# Minibinder replacements against 5-carboxymethyl-2-hydroxymuconate Delta-isomerase

Our target was 5-carboxymethyl-2-hydroxymuconate Delta-isomerase from Xanthomonadaceae.

Target sequence: MPHLILHHTANLTGFDPDAALAVANRALVDSGQFEAIAIKSRALVLDRYRVGDADAGQAFVHATLKILPGRSETLRAALGRLVHDALAPCLPSLDLHCQLCVEVVELQAATYTKSTHAPRVVPETRS

Starting binder: GKIYRFRTKRGWGQLEIGPDSVAFLLSLPDGSFVIAEYDPKDPKKRKVVVRSKEGVRTIKARSAEEALRLAFRHARELEEEAERAERR

The two are predicted to dock like this:
Amino acid sequence: MPHLILHHTANLTGFDPDAALAVANRALVDSGQFEAIAIKSRALVLDRYRVGDADAGQAFVHATLKILPGRSETLRAALGRLVHDALAPCLPSLDLHCQLCVEVVELQAATYTKSTHAPRVVPETRS
Amino acid sequence: GKIYRFRTKRGWGQLEIGPDSVAFLLSLPDGSFVIAEYDPKDPKKRKVVVRSKEGVRTIKARSAEEALRLAFRHARELEEEAERAERR
Repeated sequence: MPHLILHHTANLTGFDPDAALAVANRALVDSGQFEAIAIKSRALVLDRYRVGDADAGQAFVHATLKILPGRSETLRAALGRLVHDALAPCLPSLDLHCQLCVEVVELQAATYTKSTHAPRVVPETRS
Repeated sequence: GKIYRFRTKRGWGQLEIGPDSVAFLLSLPDGSFVIAEYDPKDPKKRKVVVRSKEGVRTIKARSAEEALRLAFRHARELEEEAERAERR
């Protein structure tokens, strides 16, 4: 845990989701709140979307950070802000209005299940 | 706990005060931040984390008062650094 889910509209030409995930993960690591290897992030392109009544010229990026409970509201706000500020410079310079939205969601610990599946054959260390 | 939201000249912050605990955030648009926590019931919540252009520093805090002093000092330093960067 945690999970970062990034959705972005397809009209963000030049947006690099791999770079965006990398800078967001770095901010999450730098927060001191998570083990780095536990952070799992993904991005999905939205081919079908609508912003209000606009027919064109609108885009958005929406990130959801899912975490376990136990953090204060201030810490949850901090994590959301960190993700937002990491992602903002990643937005391409286009002639359209783009909204960047970030939310933080607590999961229920009792209903979250995780297991780690190590490689069956451990590669030999070459050091 | 009681939550206070505020803006600084360049950033946004939040302070949460409980009976024996505190949490503090300042975040600037350039990605720098201060996150401070102190809770006597949770050893992982006794630190101040500062991310600046020079890197990330984690500072142990021995009390809620110390955590806040460190948080405010580093928050002020981040604001001053951002102001100097903009004067060019």

Every structure and binding outcome here was computed, not measured.

## E16F/R51F

With E16F/R51F, predicted affinity fell sharply, and the binder could not be placed reliably. Its Glu16, on strand 2, had hydrogen-bonded to the target's Thr74 and the backbone of Glu73 and Thr74. Its Arg51, on strand 5, had formed a salt bridge with the target's Asp30. Phenylalanine can do neither job, though this mutant could not separate the two losses.

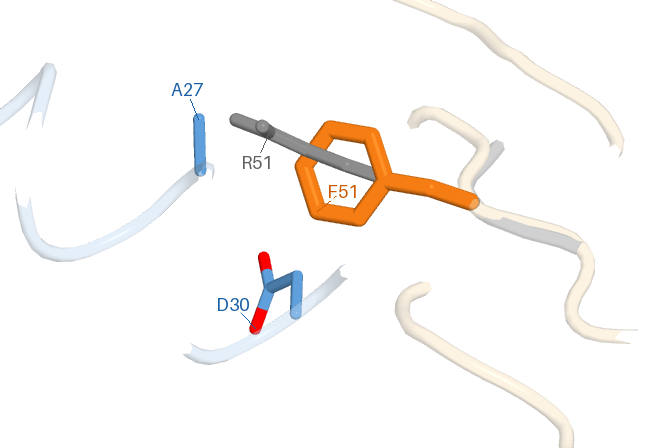
R51F laid onto the earlier pose near target Ala27 and Asp30, with the old side chain gray, the new orange and the target blue. The close-ups each come from a single predicted structure, whose polar contacts are dashed; the text goes by what most predictions agree on, which may be fewer bonds.

## E16L

Carrying E16L alone, the modelled complex appeared far less stable than the starting design, still our running best. Again no dependable pose emerged. Leucine is roughly glutamate's size but has no side-chain oxygens, so those hydrogen bonds probably mattered.

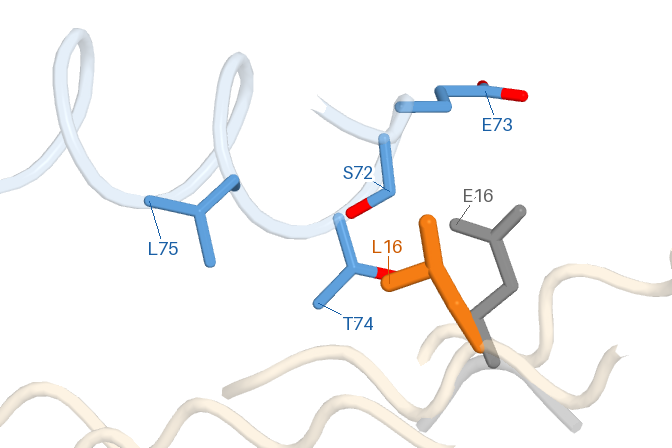
E16L laid onto the earlier pose beside target Ser72, Glu73, Thr74 and Leu75.

## L25N/V56T

The L25N/V56T mutant's predicted grip was much looser, and its position uncertain. The binder's Leu25, on strand 3, had rested against the target's Ala78, and its Val56, on strand 6, against the target's Asp30. Both replacements made a greasy contact polar, and either could have been responsible.

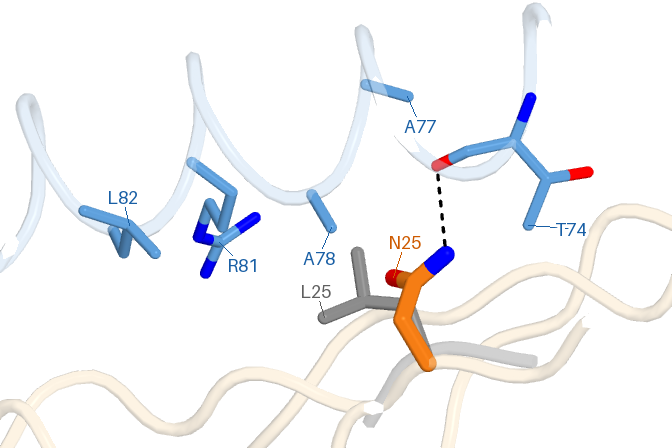
L25N near target Thr74, Ala77, Ala78, Arg81 and Leu82.

## P40R

Next came P40R, predicted to be a far tighter binder, and it became the running best. Neither proline nor arginine at this loop position kept contact with the target. The binder's Glu16 settled against the target's Thr74, but the contacts did not explain so large a gain.

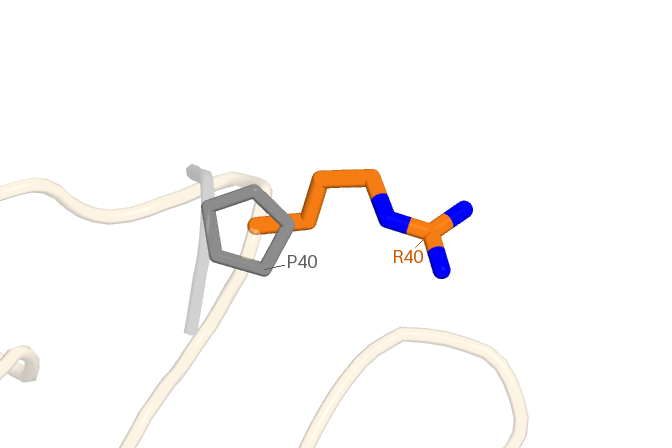
P40R, with no target residue close enough to draw.

## K47R

K47R rendered the binder less potent in the prediction, so Lys47 stayed. On strand 5, that lysine hydrogen-bonded to the backbone of the target's Gly32. Arginine kept the bond and leaned against Gly32 too, while the binder's Glu16 regained a bond to the target's Glu73 backbone. These added contacts left the decline unexplained.

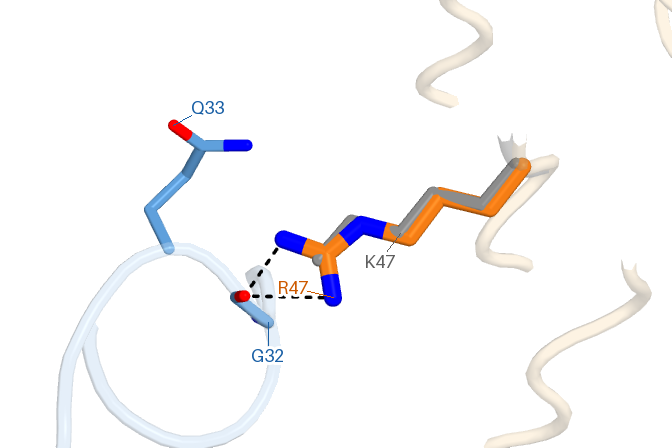
K47R beside target Gly32 and Gln33.

## W12E

For W12E, computed affinity went up, and the replacement joined P40R in the running best. The binder's Trp12, on strand 2, had lain against the target's Arg81. Glutamate only grazed it, and the binder's Ser27 lost a hydrogen bond to the target's Asp85. A negative charge near that arginine may have been worth more than the bulky ring.

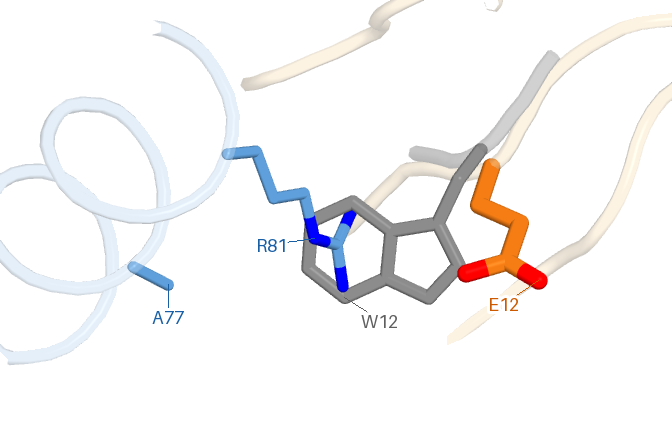
W12E near target Ala77 and Arg81.

## L25M

With L25M, the modelled complex appeared about as stable as the running best, and leucine stayed. Leucine had touched the target's Ala77 and Ala78, whereas flexible methionine reached Thr74, Ala78 and Arg81. The binder's Ser27 also recovered its bond to the target's Asp85. Wider contact brought no evident benefit.

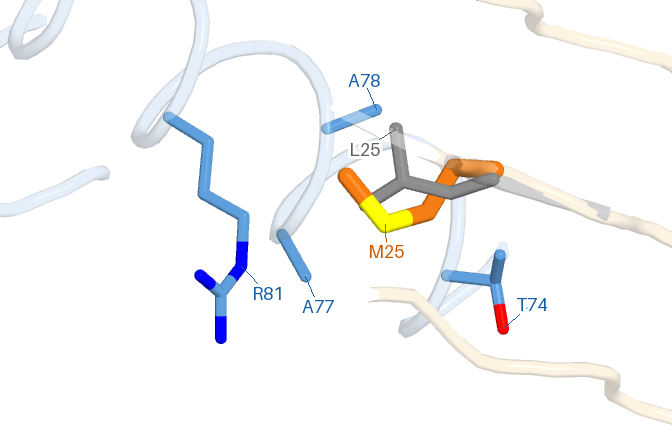
L25M among target Thr74, Ala77, Ala78 and Arg81.

## Q14M

The Q14M mutant's predicted grip was no tighter or looser, and it was not kept. The binder's Gln14, on strand 2, had both touched and hydrogen-bonded to the target's Thr74. Methionine gave up the bond but lay against Thr74 and Ala77, perhaps an even trade.

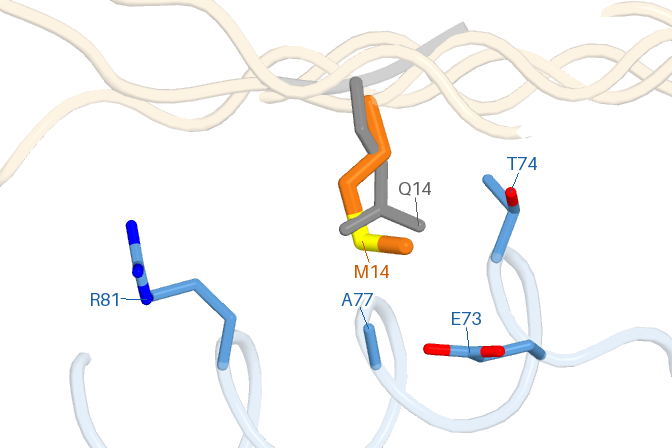
Q14M near target Glu73, Thr74, Ala77 and Arg81.

## A23Y/E37Q

Then came A23Y/E37Q, predicted to be a far looser binder, with no trustworthy placement. The binder's Ala23, on strand 3, had sat against the target's Thr74. Its Glu37, on strand 4, had hydrogen-bonded to the target's Gln33 and touched Leu75. Tyrosine may have been too large, but losing the glutamate's charge could also have hurt.

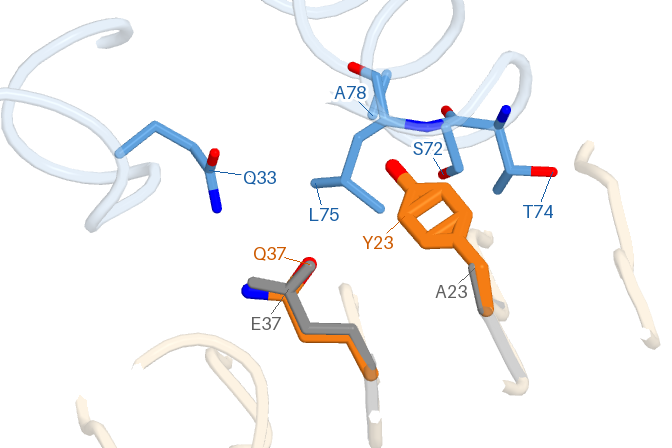
A23Y/E37Q laid onto the earlier pose near target Gln33, Ser72, Thr74, Leu75 and Ala78.

## E16L

E16L, now added to P40R/W12E, rendered the binder far less potent in the prediction and left its pose in doubt. Glutamate had been hydrogen-bonding to the target's Thr74, including its backbone. The earlier gains evidently could not make up for losing this polar anchor.

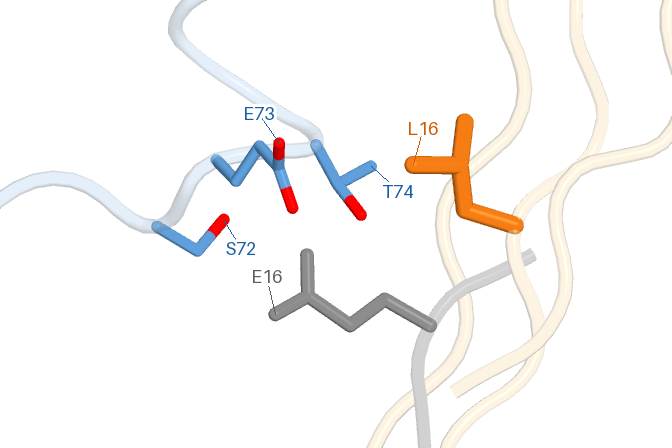
E16L beside target Ser72, Glu73 and Thr74.

## G18S

For G18S, predicted affinity stayed about level, and glycine remained. Neither residue at this binder loop position made lasting contact with the target, so the small hydroxyl side chain probably had little to offer or disturb.

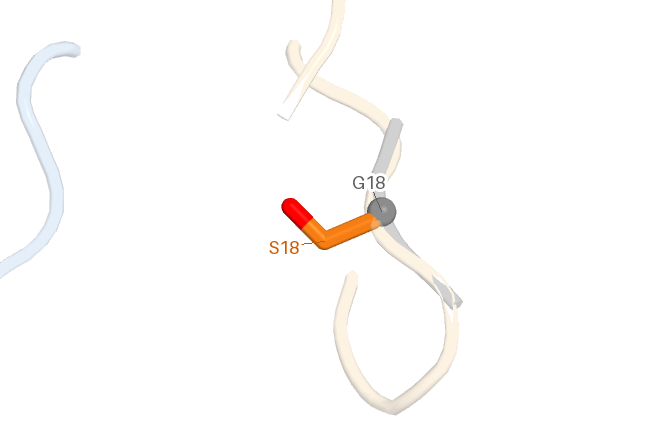
G18S, with no target residue within drawing range.

## F24L

Carrying F24L, the modelled complex appeared far less stable than the running best. Both residues, on strand 3, merely brushed the target's Thr74, while the binder's Ile35 exchanged contact with the target's Leu75 for Ser31. Perhaps the ring supported the binder's own sheet, since its direct contact explained little.

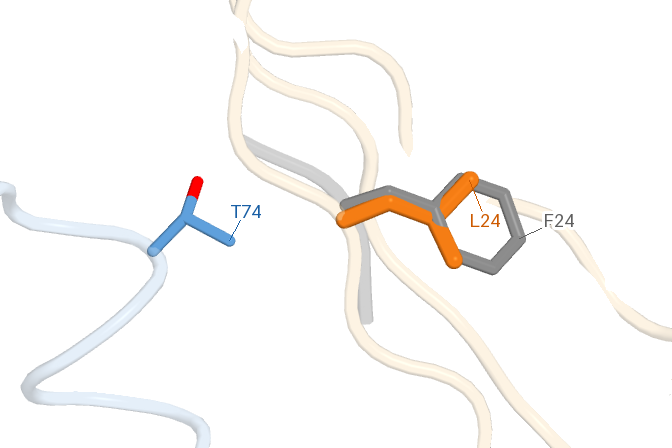
F24L near target Thr74.

## E37D

The E37D mutant's predicted grip was looser, so Glu37 stayed. Aspartate kept the hydrogen bond to the target's Gln33 and the contact with Leu75. The binder's Ser27 regained its bond to the target's Asp85, but its Ile35 again shifted from the target's Leu75 to Ser31. The shorter side chain may have pulled the sheet into a poorer fit.

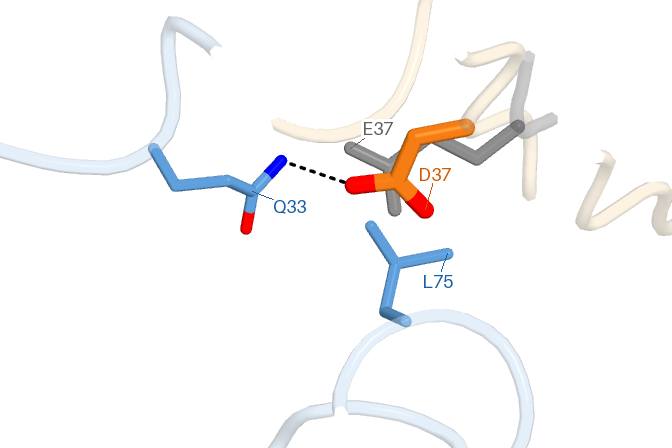
E37D beside target Gln33 and Leu75.

## Q14T

We then came to Q14T, predicted to be a far looser binder, with no settled pose. Methionine had been tolerated here without glutamine's hydrogen bond to the target's Thr74, so losing that bond was an unlikely explanation on its own. Short, branched threonine probably lacked the reach of either.

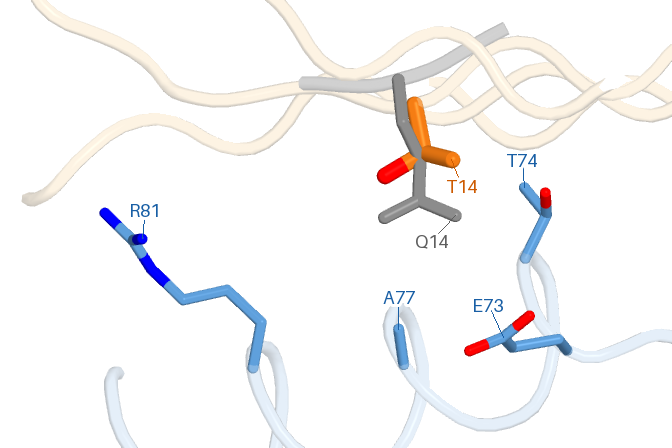
Q14T near target Glu73, Thr74, Ala77 and Arg81.

## R5Y/L25S

R5Y/L25S rendered the binder more potent in the prediction, and both replacements entered the running best. On strand 1, Tyr5 made a hydrogen bond to the target's Glu73 where arginine had made a salt bridge. Ser25 gave up leucine's contacts with the target's Ala77 and Ala78, only skimming Thr74 and Ala78.

Elsewhere, the binder's Arg51 reached the target's Ala27, and its Ile35 left the target's Leu82. The sheet may have reseated itself, but neither replacement could be credited alone.

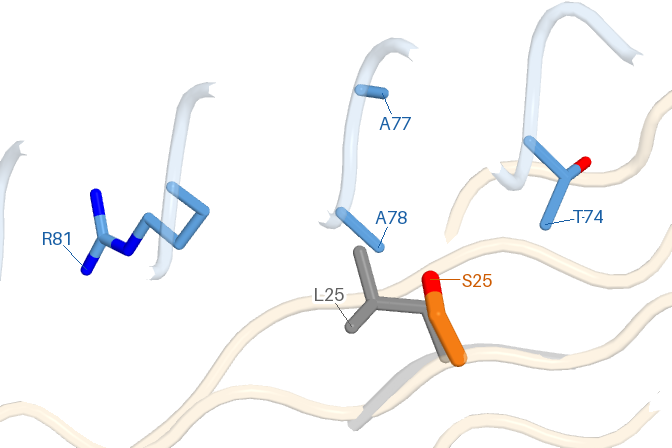
L25S near target Thr74, Ala77, Ala78 and Arg81.

## V56G

For V56G, predicted affinity dropped steeply. The binder's valine had pressed against the target's Asp30, and glycine made no lasting contact. Glycine also tends to destabilize strands, so both the contact and the support beneath it may have suffered.

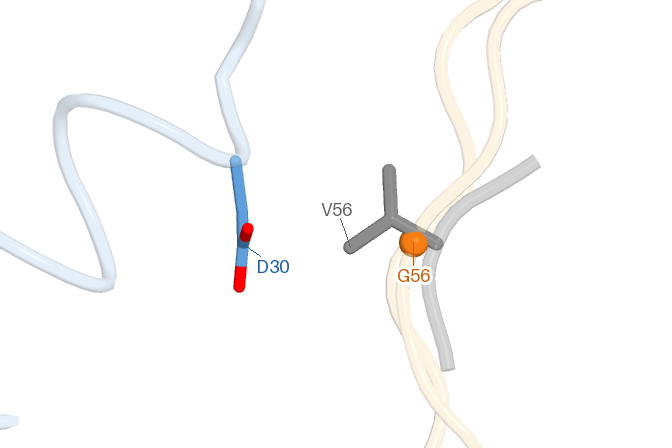
V56G near target Asp30.

## Q14M

Carrying Q14M in this newer background, the modelled complex appeared about as stable as the running best, and glutamine stayed. Methionine again lost the hydrogen bond to the target's Thr74, but touched Glu73, Thr74 and Ala77. The binder's Glu16 lost its close fit against that threonine. Length seemed to matter more than polarity at position 14.

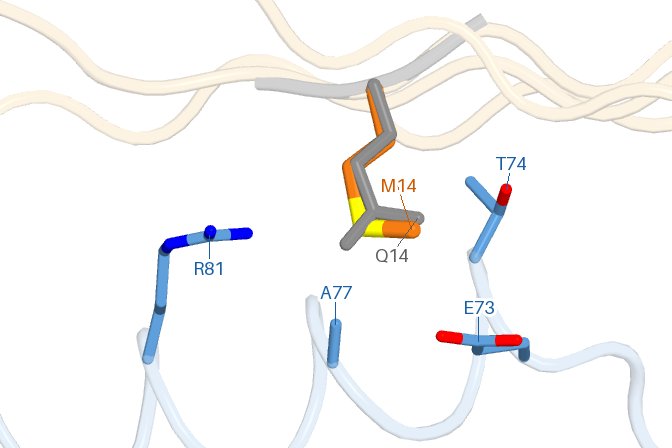
Q14M among target Glu73, Thr74, Ala77 and Arg81.

## S27D

The S27D mutant's predicted grip was much looser. Serine, on strand 3, had rested against the target's Arg81. Aspartate added a salt bridge to that arginine, and the binder's Ser25 gained a hydrogen bond to it. But the binder's Glu12 lost the bridge it had by then formed with Arg81, and the new carboxylate sat near the target's Asp85. It probably just moved a salt bridge while adding repulsion.

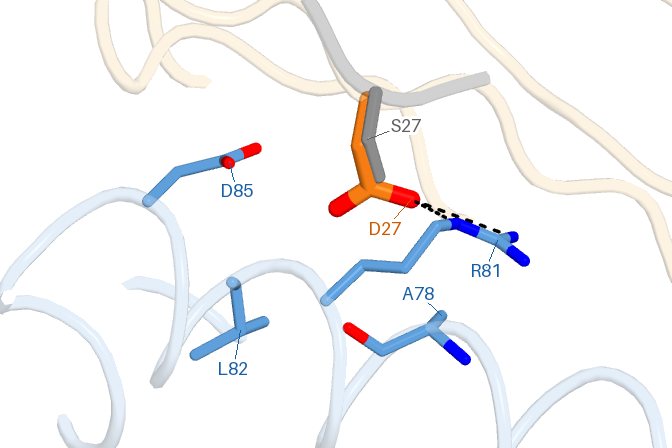
S27D near target Ala78, Arg81, Leu82 and Asp85.

## S25K

With S25K, we had a far looser predicted binder that could not be positioned reliably. Serine had only lightly touched the target's Thr74 and Ala78. Methionine had fitted here earlier, so length alone was an unlikely cause. A partly buried positive charge near the target's Arg81 was a more plausible one.

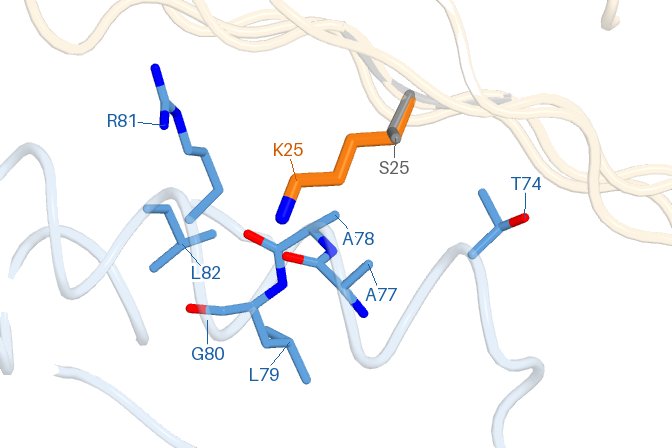
S25K laid onto the earlier pose near target Thr74, Ala77, Ala78, Arg81 and Leu82.

## What the predictions favored

The best design overall carried R5Y/W12E/L25S/P40R. It was predicted to bind far better than the start, with a confidently modelled interface.

Final binder: GKIYYFRTKRGEGQLEIGPDSVAFSLSLPDGSFVIAEYDRKDPKKRKVVVRSKEGVRTIKARSAEEALRLAFRHARELEEEAERAERR

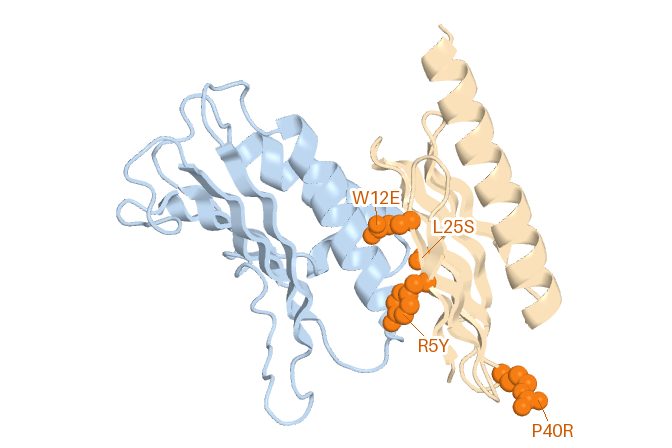
The final complex, with the target pale blue, the binder pale orange and the changed side chains as orange spheres.

Around the target's Thr74, the predictions favored hydrogen-bonding glutamate at binder position 16 and a long side chain, glutamine or methionine, at 14. Small Ala23 sat alongside, and the binder's Ile3 and Tyr5 met the target's Glu73. Near the target's Arg81, they favored one acid, Glu12, with neutral residues at binder positions 25 and 27.

The binder's Phe33 and Ile35, never varied, supplied hydrophobic contact with the target's Leu75, Ala78 and Leu82. Its Arg51 and Val56 held the target's Asp30, while its Glu37, Lys45 and Lys47 hydrogen-bonded to the target's Gln33 and the backbone of Gly70 and Gly32, respectively. Phe24 and Arg40 in the binder were also favored, despite little or no direct contact.

The predictions argued against a greasy side chain at binder position 16, lysine at 25 and an acid at 27. They also disfavored the shorter residues tried at 14, 24, 37 and 56, and arginine at 47. Adding contacts was not enough: this target appeared to want side chains with the right reach and charges suited to their neighbors.